# Shaping a minibinder for a PepSY-like protein

The target is a putative beta-lactamase-inhibitor-like PepSY-like domain-containing protein from Bacteroidales.

Target sequence: MKLKRIIMGMAIMMAGVFSASASDSFSRDVSILPTVAQELIGKNFKANVSLIKVDKTLGHIDEYDVVLTDGTEISFDRQGNLKEIETSQSKSVPKGLVPASIARYITSSHKGQHIVSLERKRNGWDIELSNGIDIRFDKEGNFLRYDD

Starting binder: SEAADAGLSPEAREIARHMRELAREDPRFRRSYEFIQRVGRLPDEEKERALASEPTRAALAEMLEIAEEKRGRDSLVFPYVRAMLIASDRAAQ

In silico complex, binder last:
Amino acid sequence: MKLKRIIMGMAIMMAGVFSASASDSFSRDVSILPTVAQELIGKNFKANVSLIKVDKTLGHIDEYDVVLTDGTEISFDRQGNLKEIETSQSKSVPKGLVPASIARYITSSHKGQHIVSLERKRNGWDIELSNGIDIRFDKEGNFLRYDD
Amino acid sequence: SEAADAGLSPEAREIARHMRELAREDPRFRRSYEFIQRVGRLPDEEKERALASEPTRAALAEMLEIAEEKRGRDSLVFPYVRAMLIASDRAAQ
């Protein structure tokens, strides 16, 4: 089960407990994101930004976590490059963000399912389908394995 | 501000202050906020299940309504509670 970064950080703050991430900041303003992240959101999503959490370690930005009004959660590194997208179970990760070979594999091998999570890894991609199946792909988009 | 807020960013401090103010102003907010605080203190495995639960969504929905009523949608506490509710809904699906 994937740990929900925004939920965990918010719950800790509501409990009144500081952590290393207590220096995190929040904004509703999309302009605080790197330009490449702003363009990605504008090109691929119709929903508005609900909240941006800026994750910091000792004052240095590690990542940006974005929640959209439709329930989509997107994380970017400090340069604005995509790290992860998680949608609601009823919504797909936008096709413009999914490598074509991965999309073809899912369409042919998993009829009726859609992608609800896409994570960029150093050596490929991790995806999750609407039925909970987790799949690993290499950086060229070739199927590697199912993760248990 | 309270000493507990000293290490928080200005935005997080603003949210924490609004939470405390709303809890003092409204007993419904206080009950829901105290429930969410208890969830936040659970061990990580239990916390994840509790954050996805219907009681958590009900508490967050109540807090959201009161935050809108008493602070408005332009106050940072509103989108903060809304983001928690959105994430809780997603986790439950």

Nothing here is measured in a lab: the structures and the effects on binding are all computed predictions.

## Step 1: K47R

Binder K47, in helix 4, rests against target M8. Our model suggests that K47R leaves recognition of the target about the same. The arginine also reaches target I12, but the extra contact brings no clear benefit, and the starting design stays.

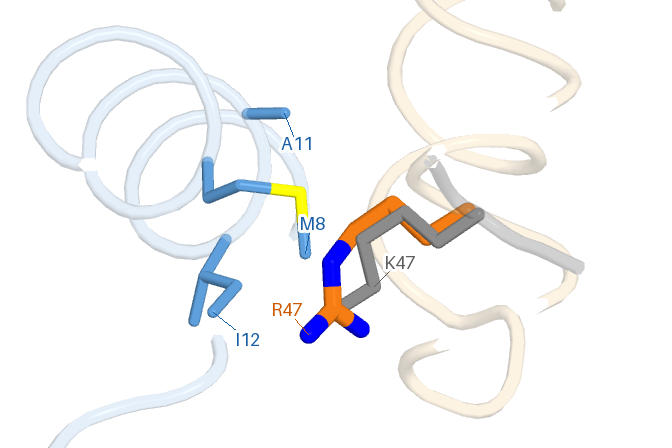
K47R beside target M8, A11 and I12, with the old side chain gray, the new one orange and target residues blue. Throughout, dashed lines are the polar contacts of just the one model drawn; the discussion ignores those that don't recur across predictions.

## Step 2: Y80D and R90K

In binder helix 6, Y80 hydrogen-bonds to the target's M10 backbone and nestles among M10, M13, M14 and F26. Binder R90 forms salt bridges with target E73 and E86. Predicted affinity for Y80D with R90K: severely compromised. No reliable bound structure emerges. Putting a charge into Y80's hydrophobic surroundings is a plausible cause, though this pair cannot establish it.

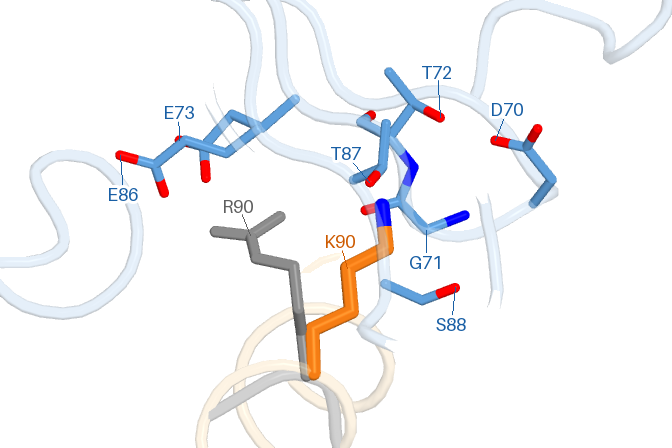
R90K laid onto the earlier design's pose, near target G71, E73 and E86.

## Step 3: D5V and Q37F

Binder D5, in helix 1, grazes target F18. Binder Q37, in helix 3, touches target A15 and hydrogen-bonds to the M14 backbone. Carrying D5V and Q37F, the modelled complex appears less stable than with the best design so far. Its geometry is uncertain, but phenylalanine cannot make glutamine's hydrogen bond, which may contribute.

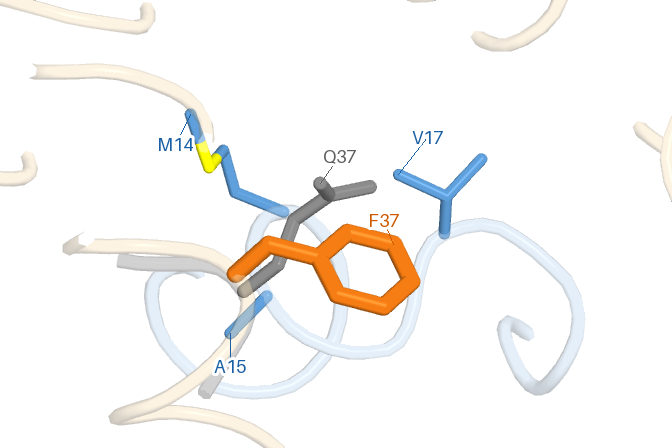
Q37F beside target M14, A15 and V17.

## Step 4: M19L and M84E

Binder M19 (helix 2) touches target M14, and binder M84 (helix 6) touches target M10 and M14. So here's the deal with M19L plus M84E: it is predicted to bind about the same. The binder shifts, placing L19 against target M13 and E84 against target M8. That movement may accommodate the new charge. Neither substitution is kept.

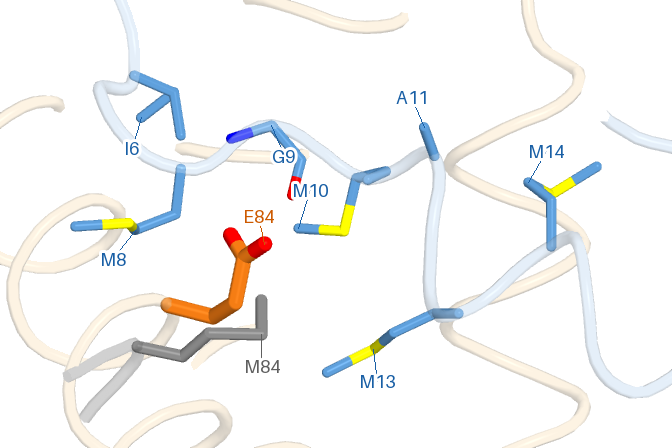
M84E near target M8, M10, M13 and M14.

## Step 5: M84W

This time binder M84, against target M10 and M14, changes alone. Our model suggests that M84W greatly hinders recognition of the target. The binder finds no convincing placement, perhaps because a bulky, rigid ring cannot fit where a flexible chain does.

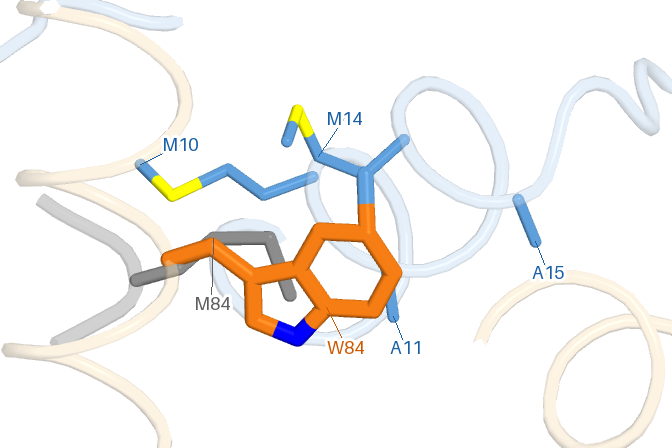
M84W beside target M10, A11, M14 and A15.

## Step 6: S9V and S88W

Binder loop residue S9 hydrogen-bonds to the target's D24 backbone and touches S25, while binder S88 (helix 6) brushes target I7. Expected affinity for S9V with S88W: much weaker. The bound arrangement is unresolved. Either losing S9's hydroxyl or crowding the interface with tryptophan could be responsible.

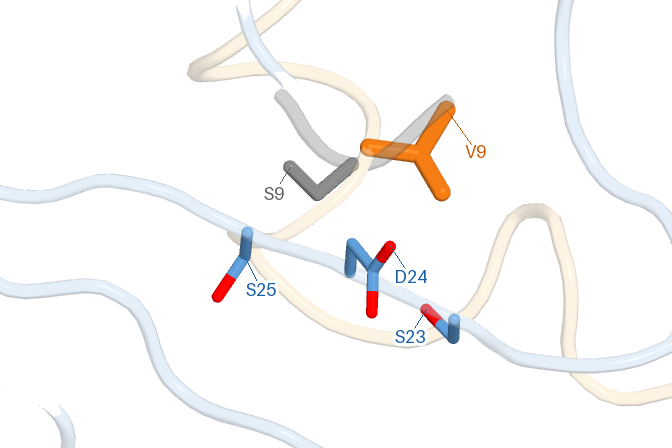
S9V beside target S23, D24 and S25.

## Step 7: P79A

Binder P79, in helix 6, lies against target R28. With P79A, the predicted complex appears more stable, making this the best design so far. Alanine keeps the R28 contact, while binder L51 gains target M8 and binder A83 loses target M10. The benefit may come from the helix itself, since alanine restores the backbone NH that proline lacks.

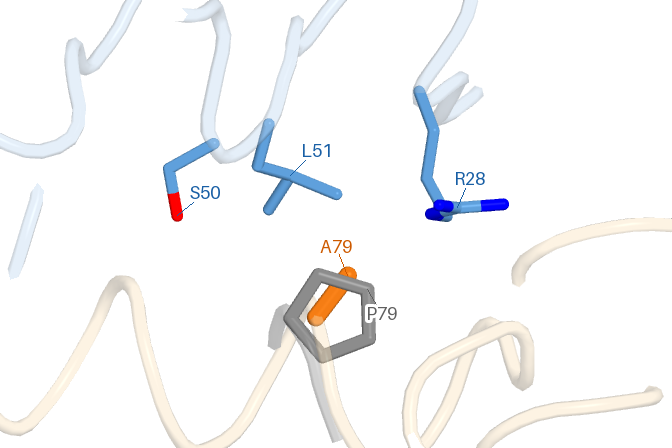
P79A near target R28, S50 and L51.

## Step 8: D74Y and A79Q

Both binder positions meet target R28: loop residue D74 through a backbone hydrogen bond, A79 through packing. Here's the deal with D74Y plus A79Q: it is predicted to bind far worse. Larger side chains may crowd R28, but there is no dependable structure to confirm this.

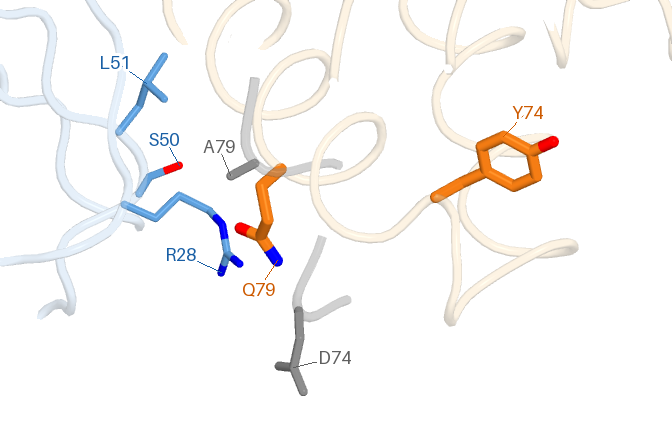
A79Q and D74Y near target R28, S50 and L51.

## Step 9: R90K

Binder R90 now touches target L3 and S88, forms a salt bridge with E86 and hydrogen-bonds to the T87 backbone. Our model suggests that R90K alone enhances recognition of the target, so it joins P79A. Lysine pairs with target E73 and hydrogen-bonds to the G71 and E86 backbones. Its compact charged tip seems to suit this site, which also points to Y80D as the problem in step 2.

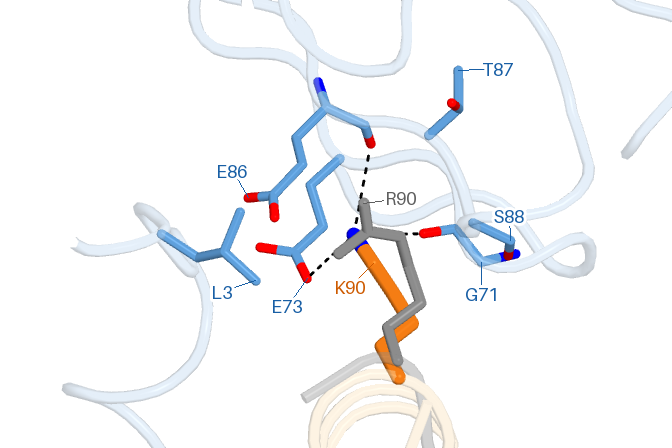
R90K among target G71, E73, E86 and T87.

## Step 10: S9N

Binder S9 still holds the target's D24 backbone and touches S25. Computed affinity for S9N: sharply reduced. Asparagine keeps both interactions, so the local contacts do not explain the drop. Farther away, binder L76 leaves target F26 and S27, and binder R82 loses its hydrogen bond to the target's S50 backbone.

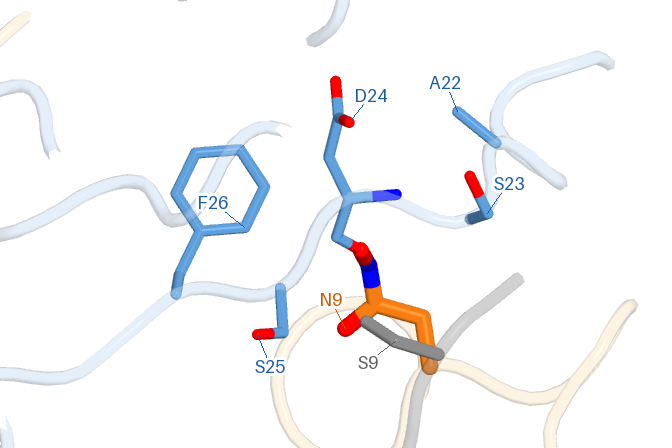
S9N beside target D24, S25 and F26.

## Step 11: A12L and I36T

Binder A12 (helix 2) sits against target F26, and binder I36 (helix 3) against target M14. Carrying A12L and I36T, the modelled complex appears far less stable than with the best design so far. The binder shifts: L12 keeps target F26, T36 moves to target M13, and binder I15 loses F26. Extra bulk at 12 or polarity at 36 could be unsettling this hydrophobic patch.

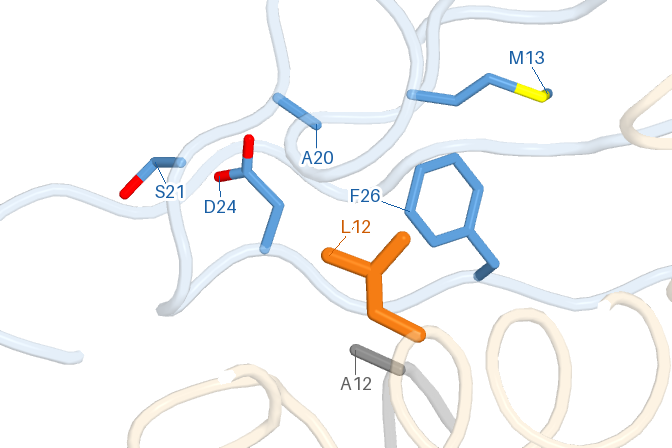
A12L near target M13, D24 and F26.

## Step 12: L51W

Binder L51, in helix 4, leans on target M8 and A11. The upshot for L51W is that it is expected to bind worse. Tryptophan keeps both and adds target A15, yet the binder's L76 and R82 contacts slip as in step 10. The large ring may disturb the fit elsewhere.

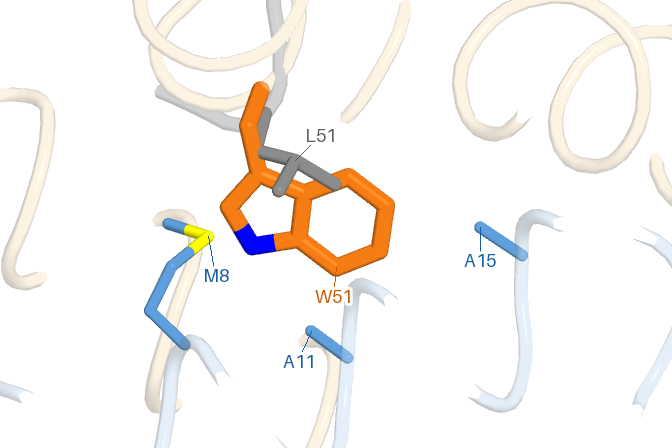
L51W beside target M8, A11 and A15.

## Step 13: R41A

Binder R41, in helix 3, only skims target A15. Our model suggests that R41A hinders recognition of the target. Alanine makes no lasting contact, and the same binder L76 and R82 interactions disappear. Losing such a light touch on A15 does not readily explain the result.

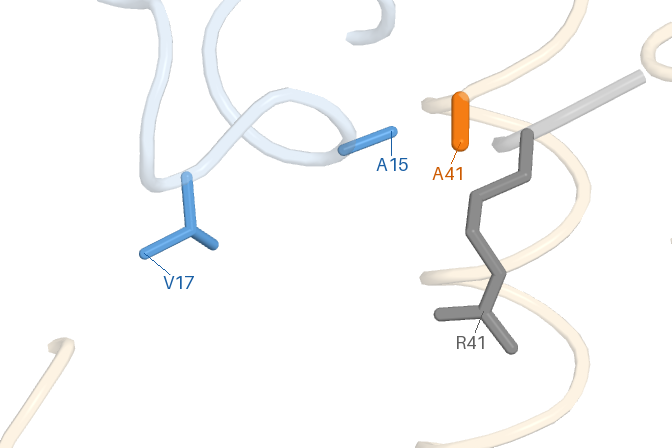
R41A near target A15 and V17.

## Step 14: A12I and Q37I

Binder A12 touches target F26, and binder Q37 touches target A15. Predicted affinity for A12I with Q37I: heavily compromised. Both contacts survive and binder I12 adds target M13, but binder I15 and L76 lose F26. As in step 11, a larger residue at 12 may displace its neighbor, though neither step tests that change alone.

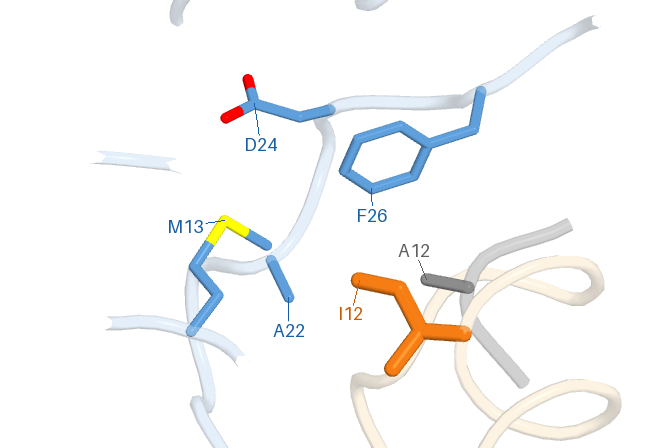
A12I near target M13, D24 and F26.

## Step 15: S32A and D89E

Neither binder S32 (helix 3) nor D89 (helix 6) consistently touches the target. With S32A and D89E, the computed complex appears less stable. The new residues also stay off the interface, while the binder's L76 and R82 contacts slip again. Any cause is probably indirect.

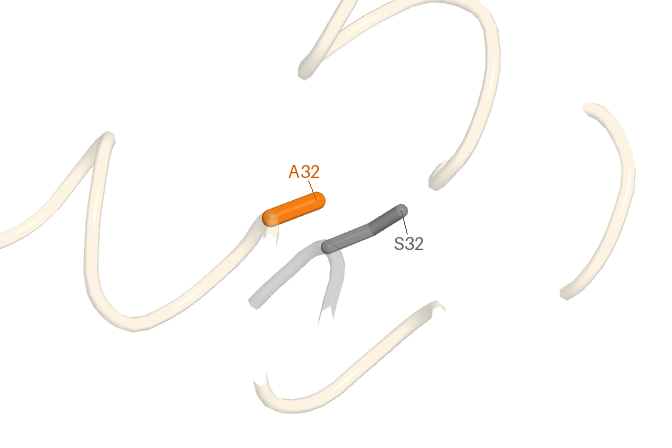
S32A, with no target residue close enough to draw.

## Step 16: I15M

Binder I15, in helix 2, presses against target F26. So here's the deal with I15M: it is predicted to bind far worse. No trustworthy bound structure results. Flexible methionine may support the aromatic ring less well than branched isoleucine does.

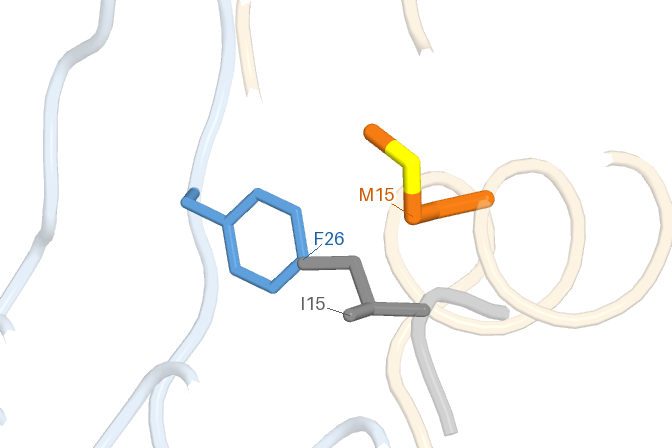
I15M beside target F26.

## Step 17: I36V

Binder I36 rests on target M14. Our model suggests that I36V has little effect on recognition, and it is not carried forward. Valine keeps the M14 contact, so a slightly smaller branched hydrophobe seems sufficient.

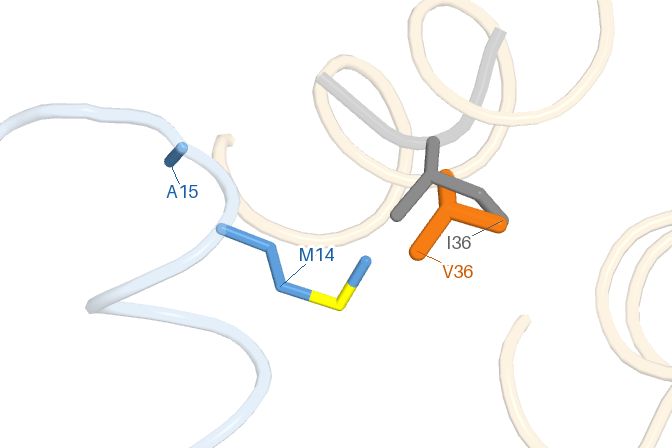
I36V beside target M14 and A15.

## Step 18: K47R and A87L

Binder K47 now just brushes target I12, while binder A87, in helix 6, touches target I7. Predicted affinity for K47R with A87L: greatly improved, and both are kept. Leucine reaches target L3, I6 and I7 on the helix, plus V67 and E73 on the strands. Arginine meets target M8 and I12, and binder E48 gains a salt bridge with target K4.

K47R alone changes little in step 1, albeit on an earlier design. The likelier source of the gain is therefore leucine filling a mostly hydrophobic space that alanine cannot span.

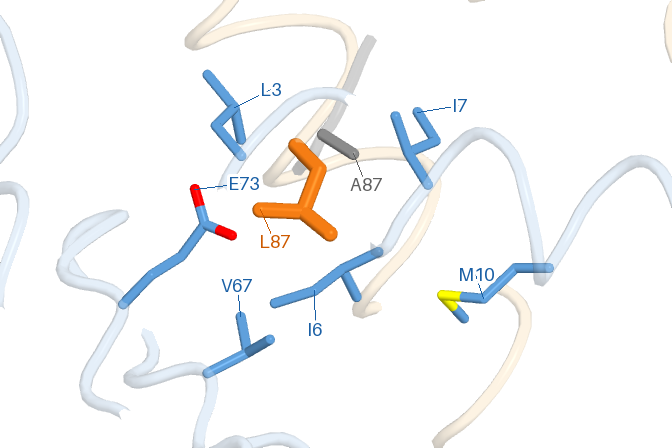
A87L among target L3, I6, I7, M10, V67 and E73.

## What this target wants

The best design overall carries K47R, P79A, A87L and R90K. It is predicted to bind far better than the start, with a confidently modelled interface.

Final binder: SEAADAGLSPEAREIARHMRELAREDPRFRRSYEFIQRVGRLPDEERERALASEPTRAALAEMLEIAEEKRGRDSLVFAYVRAMLILSDKAAQ

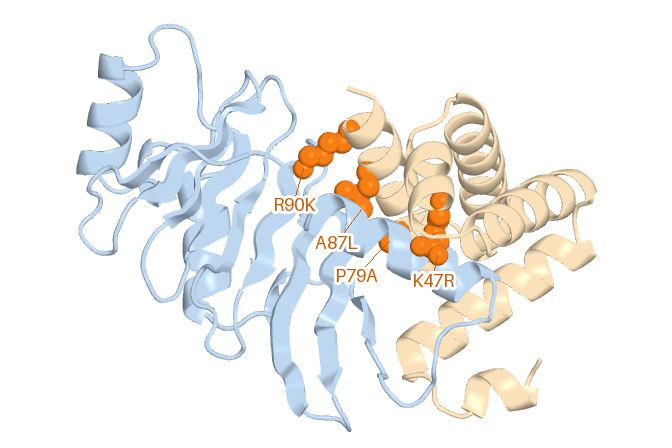
The final complex, with the target pale blue, the binder pale orange and side chains that differ from the start as orange spheres.

The predictions favor a close hydrophobic fit around the target's methionine-rich helix. Binder Y80 and M84 cover target M10 and M14, with binder M19, Y33, I36 and M63 also gathered around M14. Valine serves about as well at 36. Target F26 appears to prefer a small residue at binder position 12 and isoleucine at 15, with serine at 9 holding the nearby target backbone.

Along binder helix 6, the favored choices are alanine at 79, leucine at 87 to span the target's helix and strands, and lysine at 90 to meet target E73 and nearby backbone oxygens.

The predictions argue against tryptophan at binder positions 51 or 84, asparagine at 9, methionine at 15 and alanine at 41. On the less direct evidence of paired substitutions, they also favor keeping charge away from position 80 and bulk away from position 12.